User: My starting design is a nanobody against a bacterial RNA methyltransferase. How does it sit on the target?

Target: MAYNEFLTDRVSQFFLEKNVSFKIEKMMGGLCFMVDGKMCVGIVRDEIMARIDPDIYTASLLKPGCKEMNFTGRPIKGFVFLTDEATDLDVHLHYWLQLALDFNPKAKASKKRKKR

Nanobody: EVQLLESGGGEVQPGGSLRLSCAASGFTFSDYVMSWYRQAPGKQREWVSTILLFRNAFYAESVKGRFTISRDNAKNTLYLQMSSLRAEDTAVYYCATSTDEYGNPRNPDSIKYWGQGTLVTVKP

Folding the sequences together gives this model.
């Protein structure tokens, strides 16, 4: 199972109640919630991948359940994984989802060239 | 090629019950959020209920506690169980989805596919 079904519906509910226009895309390894053509959050197994403002990234890593997202040992600034410690209560889940939603207008579209 | 076909409408006394069905084809039903809308004579289409991919459900305040949305992904069928029906529930009921576009299911402008509708009449 590539993604948690209850977590998927919890994230969907947040976007629905916030009147966000979104699209869910199936990806190898999970789901992505796309907002305005850009990844906002994703779900991989029992964790959320969130794209947050790089300016708050280092401070965010100090919060419970927030950890670096890295591939091949290299973190990607602004991208975090959120464990169940960060997401099991709605007040905590909504905090992170709101940070991702707030950053989304500043995010670069995925079809553009990526930074290094 | 997307088709949504509603059934189960009819006449009912106040306080009665009806179960609406929507047979879906032409897309992978289990991948999409599904909604019911209704339109009373002389009014705009109004959101009634939405069911998410994994059965979380949301309701308009006017129907909460009386209507239950459900889905059977094996049968590609959406349901609306209506109980404690009232005169103001009289409307044409529509099955709705936006299979591959950005949207929010509570906004009728984001709905790309509508069924033909099934009439529910609650007699005075």
């Amino acid at each position: 199972m590539a993604y948690n079904e209850f977590l998927t519906d919890r994230v969907s509910q947040f976007f629905l109640e916030k009147n966000v226009s979104f699209k869910i895309e199936k990806m190898m390894g999970g789901l992505c919630f796309m907002v305005d053509g850009k990844m906002c959050v994703g779900i991989v197994r029992d964790e959320i991948m969130a794209r947050i403002d790089p300016d708050i990234y280092t401070a965010s890593l100090l919060k419970p359940g927030c950890k670096e997202m890295n591939f091949t040992g290299r973190p990607i600034k602004g991208f975090v994984f959120l464990t169940d410690e960060a997401t099991d209560l709605d007040v905590h889940l909504h905090y992170w989802l709101q940070l991702a939603l707030d950053f989304n207008p500043k995010a670069k579209a995925s079809k553009k060239r990526k930074k290094r | 090629e997307v088709q949504l076909l509603e059934s189960g409408g009819g006449e009912v006394q106040p306080g009665g019950s009806l179960r609406l069905s929507c047979a879906a084809s032409g897309f992978t039903f289990s991948d999409y959020v599904m909604s019911w809308y209704r339109q009373a004579p002389g009014k705009q289409r109004e959101w009634v209920s939405t069911i998410l991919l994994f059965r979380n459900a949301f309701y308009a305040e006017s129907v909460k506690g009386r209507f239950t949305i459900s889905r059977d992904n094996a049968k590609n069928t959406l349901y609306l169980q209506m109980s404690s029906l009232r005169a103001e529930d009289t409307a044409v009921y529509y099955c709705a989805t936006s299979t591959d576009e950005y949207g929010n299911p509570r906004n009728p402008d984001s709905i790309k596919y509508w069924g033909q509708g099934t009439l529910v009449t609650v007699k005075p």

Reply: All structures and binding effects here come from computation rather than measurement. Numbering is sequential along each chain, not by an antibody scheme.

CDR2 lies along a target helix. The binder's F54 rests against target Y3, E5, T8 and D9, while its L52 and N56 also meet D9 and its F58 covers Q13 and L16. In CDR3, Y102, G103 and N104 engage the target loop from N19 to F22. CDR1 adds a salt bridge from D31 to target K26.

User: What happens with F54T and G103I?

Reply: The candidate scores far below the start, which remains the parent sequence. It cannot be placed reliably on the target, so any reason is an inference. Threonine removes the ring lying against the helix, while isoleucine adds bulk where the glycine backbone hydrogen-bonds to target S21 and F22. Either could be responsible.

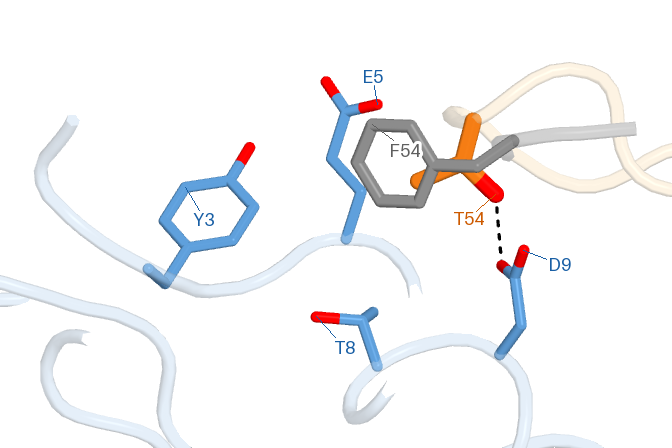
F54T beside target Y3, E5, T8 and D9, with the old side chain gray, the new one orange and target residues blue. These views use one predicted model apiece and draw its polar contacts as dashes; some don't hold up in repeat predictions, and the text doesn't count them.

User: And L53R with F54V?

Reply: Predicted affinity decreases sharply, again without a dependable pose. L53 only grazes target D9 and I24 in the parent sequence, so losing the broad F54 contact is the likelier cause, though the two mutations are not separated.

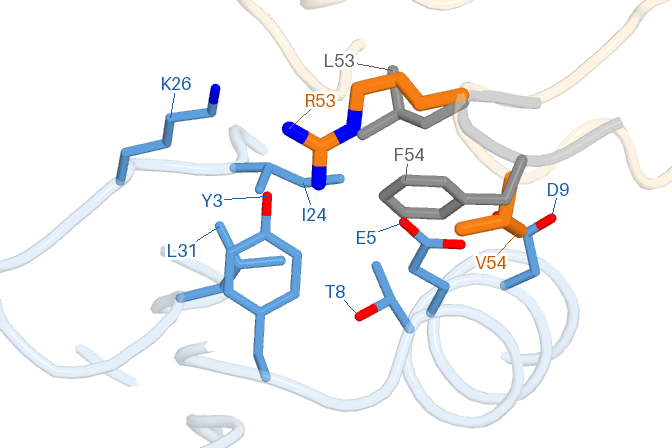
F54V and L53R laid onto the earlier pose, near target Y3, E5, T8, D9 and I24.

User: How about N56R and G103T?

Reply: This pair is predicted to boost binding greatly, and it becomes the parent sequence. R56 keeps asparagine's contacts with target D9, and its longer side chain lies against and hydrogen-bonds to Q13, despite the target's positive R10 nearby. T103 loses glycine's backbone hydrogen bonds and only brushes target L16 and S21.

The pose also shifts. Binder L52, L53 and E101 gain contacts with target Q13, D9 and S21 respectively, while binder Y102 leaves K23, M34 and V35. Neither mutation can take sole credit.

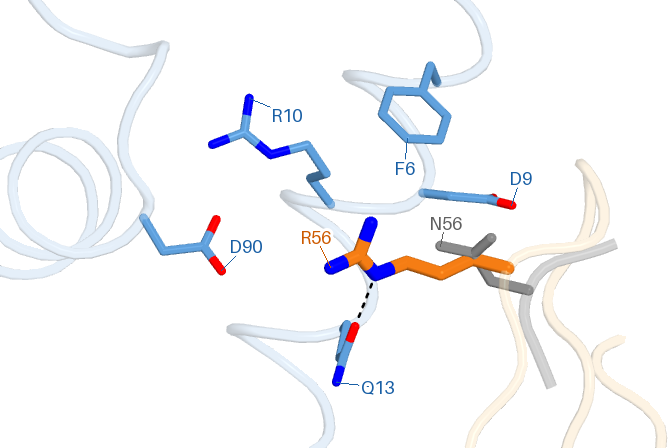
N56R with target D9, R10 and Q13.

User: What do V33I and R55G do?

Reply: The candidate scores above the parent sequence, and both mutations carry forward. In CDR1, valine has no steady contact, but the larger isoleucine reaches target L16, a natural hydrophobic partner. Position 55 hydrogen-bonds to target D9 through its backbone, so glycine keeps that bond without a side chain.

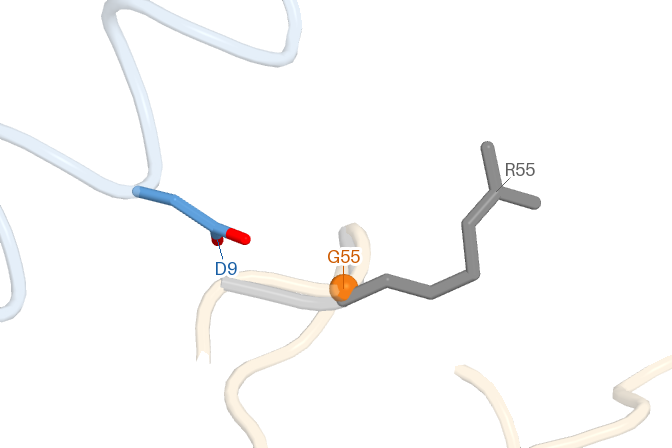
R55G next to target D9.

User: What about F54K alone?

Reply: It is predicted to diminish binding severely, and no reliable pose emerges. Lysine might seem suited to the target's acidic E5 and D9, but the result suggests that this patch, which includes Y3 and T8, prefers a flat ring to a flexible, charged chain.

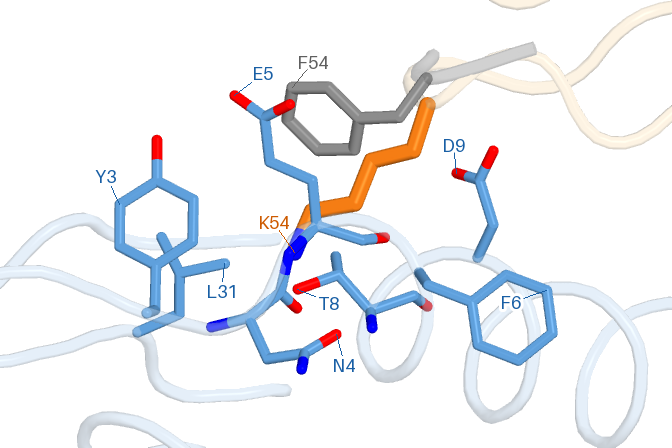
F54K laid onto the earlier pose, among target Y3, E5, T8 and D9.

User: And F58M?

Reply: Predicted affinity increases, so M58 joins the parent sequence. By this stage F58 only skims target L16, whereas methionine settles against Q13. Its flexible side chain probably follows this part of the helix more easily than a rigid ring.

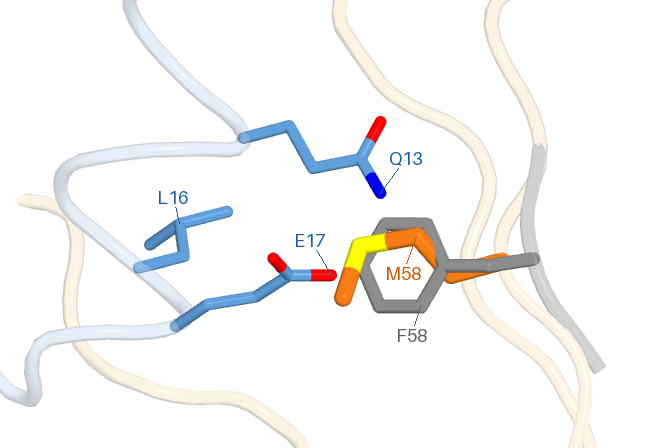
F58M with target Q13, L16 and E17.

User: How does R56N with E101R fare?

Reply: It scores far below the parent sequence. N56 still holds target D9 but falls short of R10 and Q13. In CDR3, E101 lies against target K23, while R101 makes only glancing contact, plausibly because the positive charges repel. The salt bridge from binder D100 to K23 disappears too, as does the contact of binder I33 with L16.

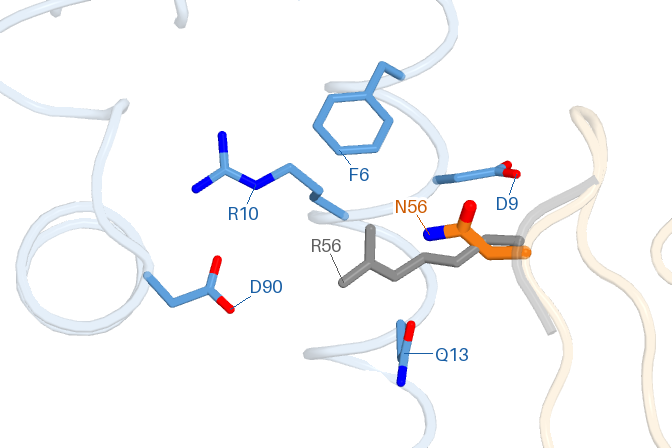
R56N near target D9, R10 and Q13.

User: What if the mutations are L52N and E101M?

Reply: Predicted affinity decreases steeply, and the pose is too uncertain to read. Asparagine puts a polar group where leucine rests on target D9 and Q13, and methionine removes the negative charge beside target K23. Both are plausible costs.

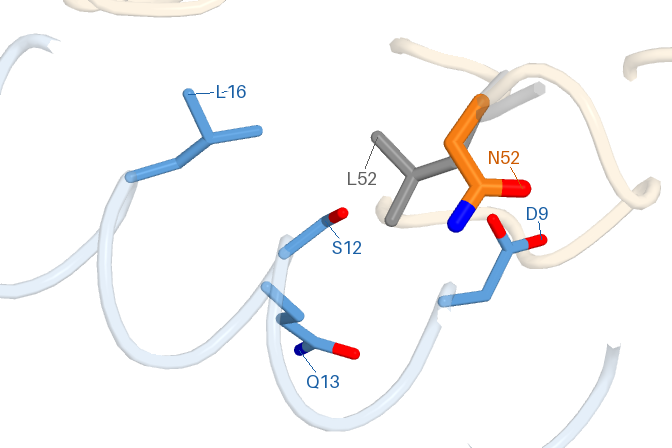
L52N laid onto the earlier pose, with target D9, S12, Q13 and L16.

User: What comes of F54M and Y102T?

Reply: Together they are predicted to diminish binding greatly. M54 keeps target E5 and D9 and picks up F6, but loses Y3 and T8. Y102 lies against target F22 and I24 and shares a backbone hydrogen bond with F22, whereas the smaller threonine hardly reaches the target. Binder T103 takes over the backbone pairing, which apparently cannot make up for the missing rings and a lost D100 salt bridge.

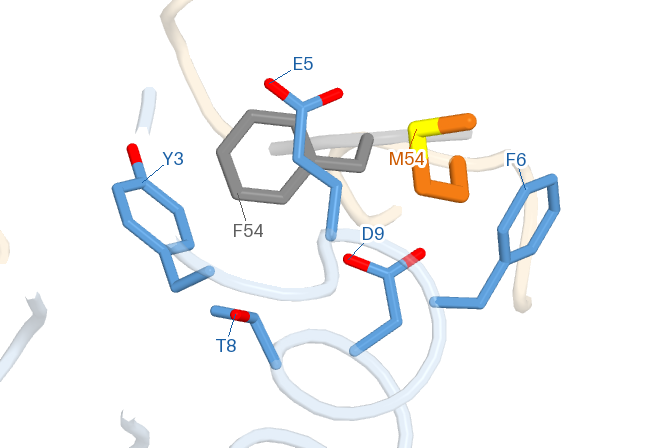
F54M beside target Y3, E5, F6, T8 and D9.

User: And F54R plus R56H?

Reply: That candidate scores far below the parent sequence and has no trustworthy pose. Arginine at 54 may repeat the problem seen with lysine, and histidine at 56 may be too short to bond with target Q13.

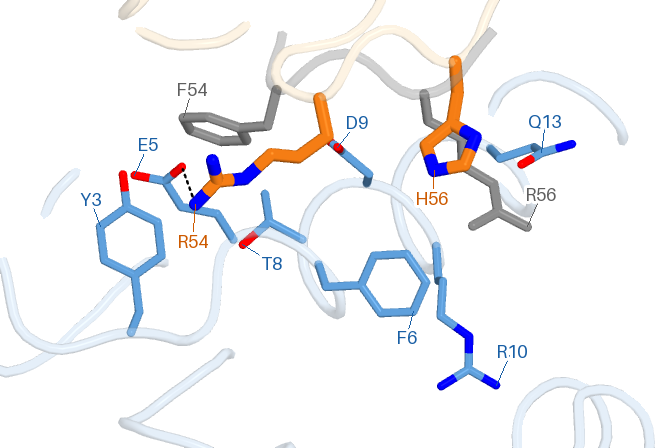
F54R and R56H with target Y3, E5, T8, D9, R10 and Q13.

User: What does D109N do?

Reply: Predicted affinity is essentially unchanged, and the parent sequence keeps D109. Neither residue at this CDR3 position has a lasting target contact, which probably explains why removing the charge matters so little.

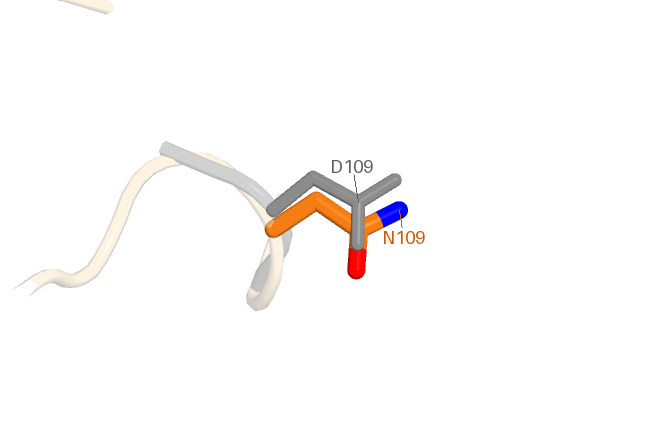
D109N, with no target residue close enough to draw.

User: How about R56N with M58L?

Reply: A large decrease in predicted affinity follows. L58 keeps methionine's contact with target Q13 and adds L16, but N56 again gives up R10 and the Q13 hydrogen bond. Binder I33 and D100 also lose their partners. R56N is the shared suspect in this candidate and the E101R one, though neither isolates it.

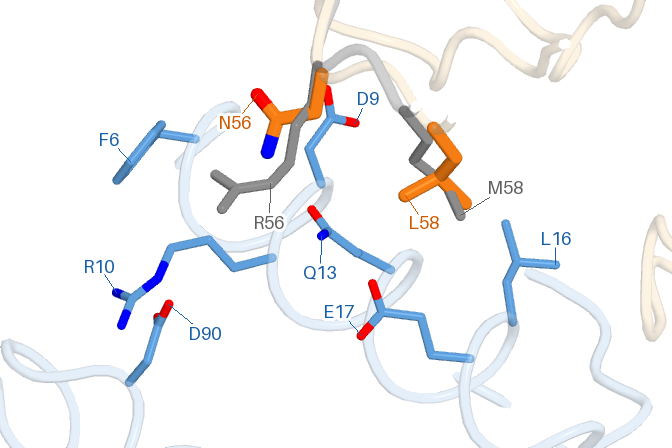
R56N and M58L along target D9, R10, Q13, L16 and E17.

User: What if M58F and T103G restore the starting residues?

Reply: The double reversion scores far below the parent sequence. F58 still meets target Q13, but G103 lacks the side chain that threonine rests on target S21. Elsewhere, binder I33, R56 and D100 lose their contacts with L16, R10 and K23 respectively, suggesting that the effect spreads across the interface.

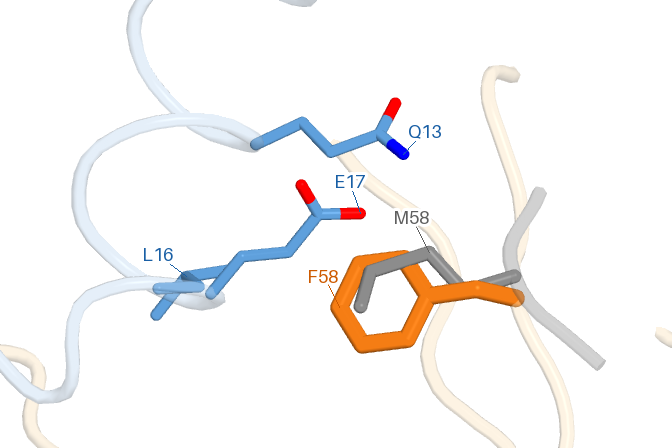
M58F near target Q13, L16 and E17.

User: And G55A?

Reply: It is predicted to diminish binding. The backbone hydrogen bond to target D9 survives, so local contacts do not explain the result. Farther away, some contacts form while binder I33 loses target L16 and binder Y102 loses I24. Glycine may allow a loop shape that is harder to adopt with a side chain.

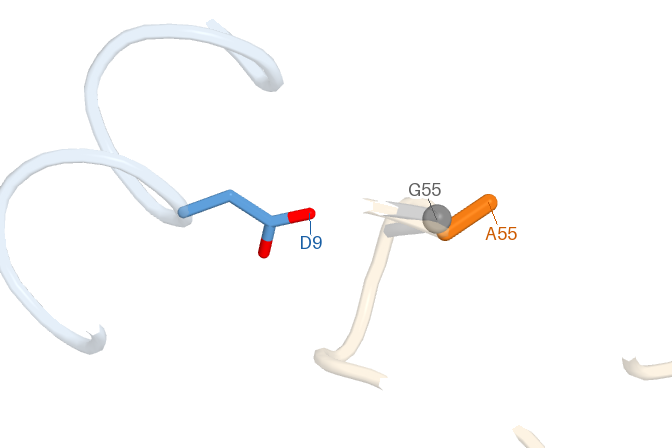
G55A beside target D9.

User: What is the effect of L52I and R56S?

Reply: Predicted affinity decreases greatly. I52 retains target D9 and Q13 and adds L16, and S56 makes a new hydrogen bond to D9. Serine cannot span to R10 and Q13, however, and the binder's D100 salt bridge goes. The added contacts seem a poor trade for these.

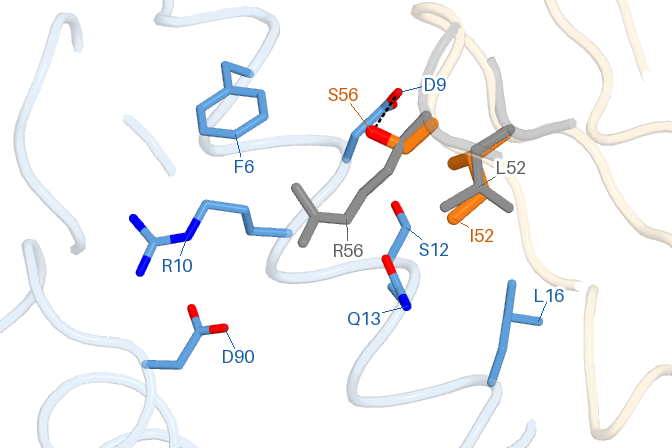
R56S and L52I with target D9, R10, S12, Q13 and L16.

User: And L52I paired with F54Y?

Reply: This candidate scores below the parent sequence, though by less than the previous one. Tyrosine preserves the ring's contacts and adds a hydrogen bond to target Y3, and I52 again reaches L16. The visible loss is the salt bridge from binder D100 to target K23, but the contacts do not show which mutation is responsible.

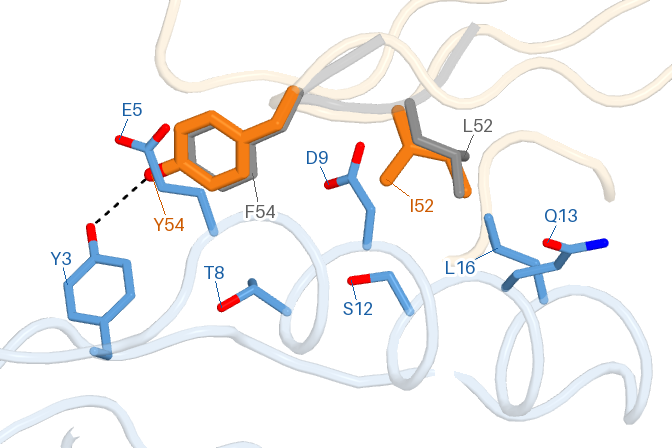
F54Y and L52I beside target Y3, E5, T8, D9, Q13 and L16.

User: What about I33L and E101K?

Reply: They are predicted to diminish binding substantially. Leucine, branched differently from isoleucine, only brushes target L16. K101 gives up glutamate's contact with target K23, and the neighboring D100 loses its salt bridge. As with E101R, charge repulsion is a reasonable inference.

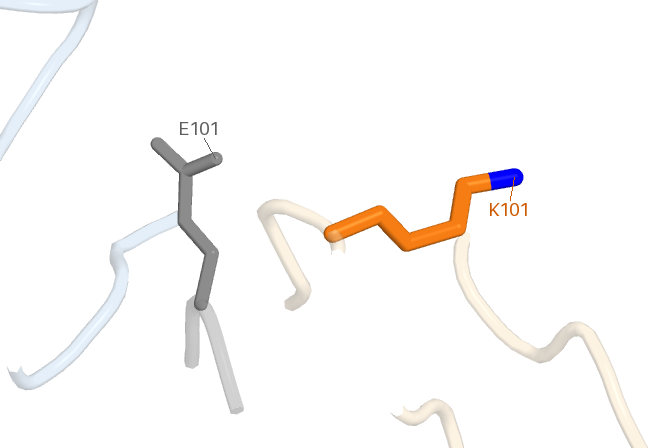
E101K, with the old binder laid onto the new pose and no target residue close enough to draw.

User: How does F54M do by itself?

Reply: It scores far below the parent sequence. Methionine holds target E5 and D9 but loses Y3 and T8, while binder I33 and R56 slip off L16 and R10. F54M is therefore costly even without Y102T, suggesting that a hydrophobic chain cannot replace the ring's broad face.

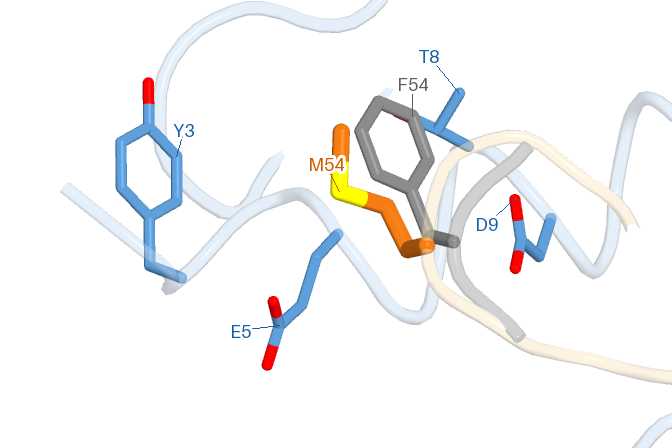
F54M with target Y3, E5, T8 and D9.

User: Which design comes out best overall?

Reply: The one carrying V33I, R55G, N56R, F58M and G103T. It scores far above the start, and its interface is predicted with confidence.

Final sequence: EVQLLESGGGEVQPGGSLRLSCAASGFTFSDYIMSWYRQAPGKQREWVSTILLFGRAMYAESVKGRFTISRDNAKNTLYLQMSSLRAEDTAVYYCATSTDEYTNPRNPDSIKYWGQGTLVTVKP

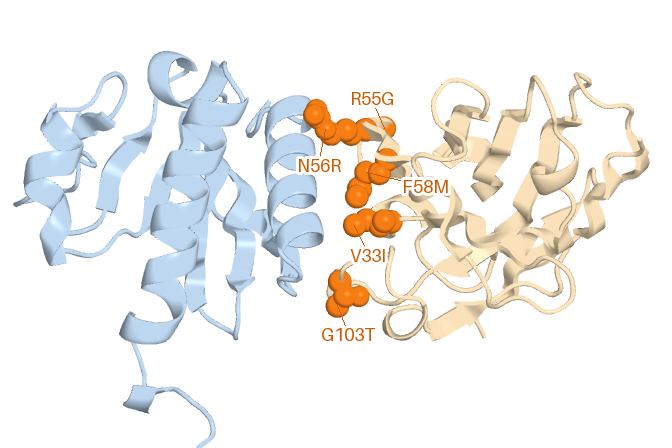
The whole final complex, with the target pale blue, the binder pale orange and side chains that differ from the start as orange spheres.

User: What does this target want from a binder?

Reply: The predictions favor a CDR2 whose backbone, from 53 to 56, hydrogen-bonds to target D9. The clearest side-chain preference is phenylalanine at 54, lying against target Y3, E5, T8 and D9. Single mutations also support glycine over alanine at 55, and flexible methionine over phenylalanine at 58, beside target Q13.

Paired mutations give less direct support for leucine at 52 and a long, hydrogen-bonding arginine at 56, both reaching target Q13, and for hydrophobic isoleucine at 33 against target L16. In CDR3, the favored arrangement puts acidic D100 and E101 beside target K23, aromatic Y102 on F22 and I24, and the small T103 on S21.

The predictions argue against non-aromatic residues at 54 and, less directly, against shorter side chains at 56 or positive charge at 101. They also caution against valuing a new contact on its own, since several candidates gain one, lose their hold on target K23 or the I33 contact with L16, and score lower.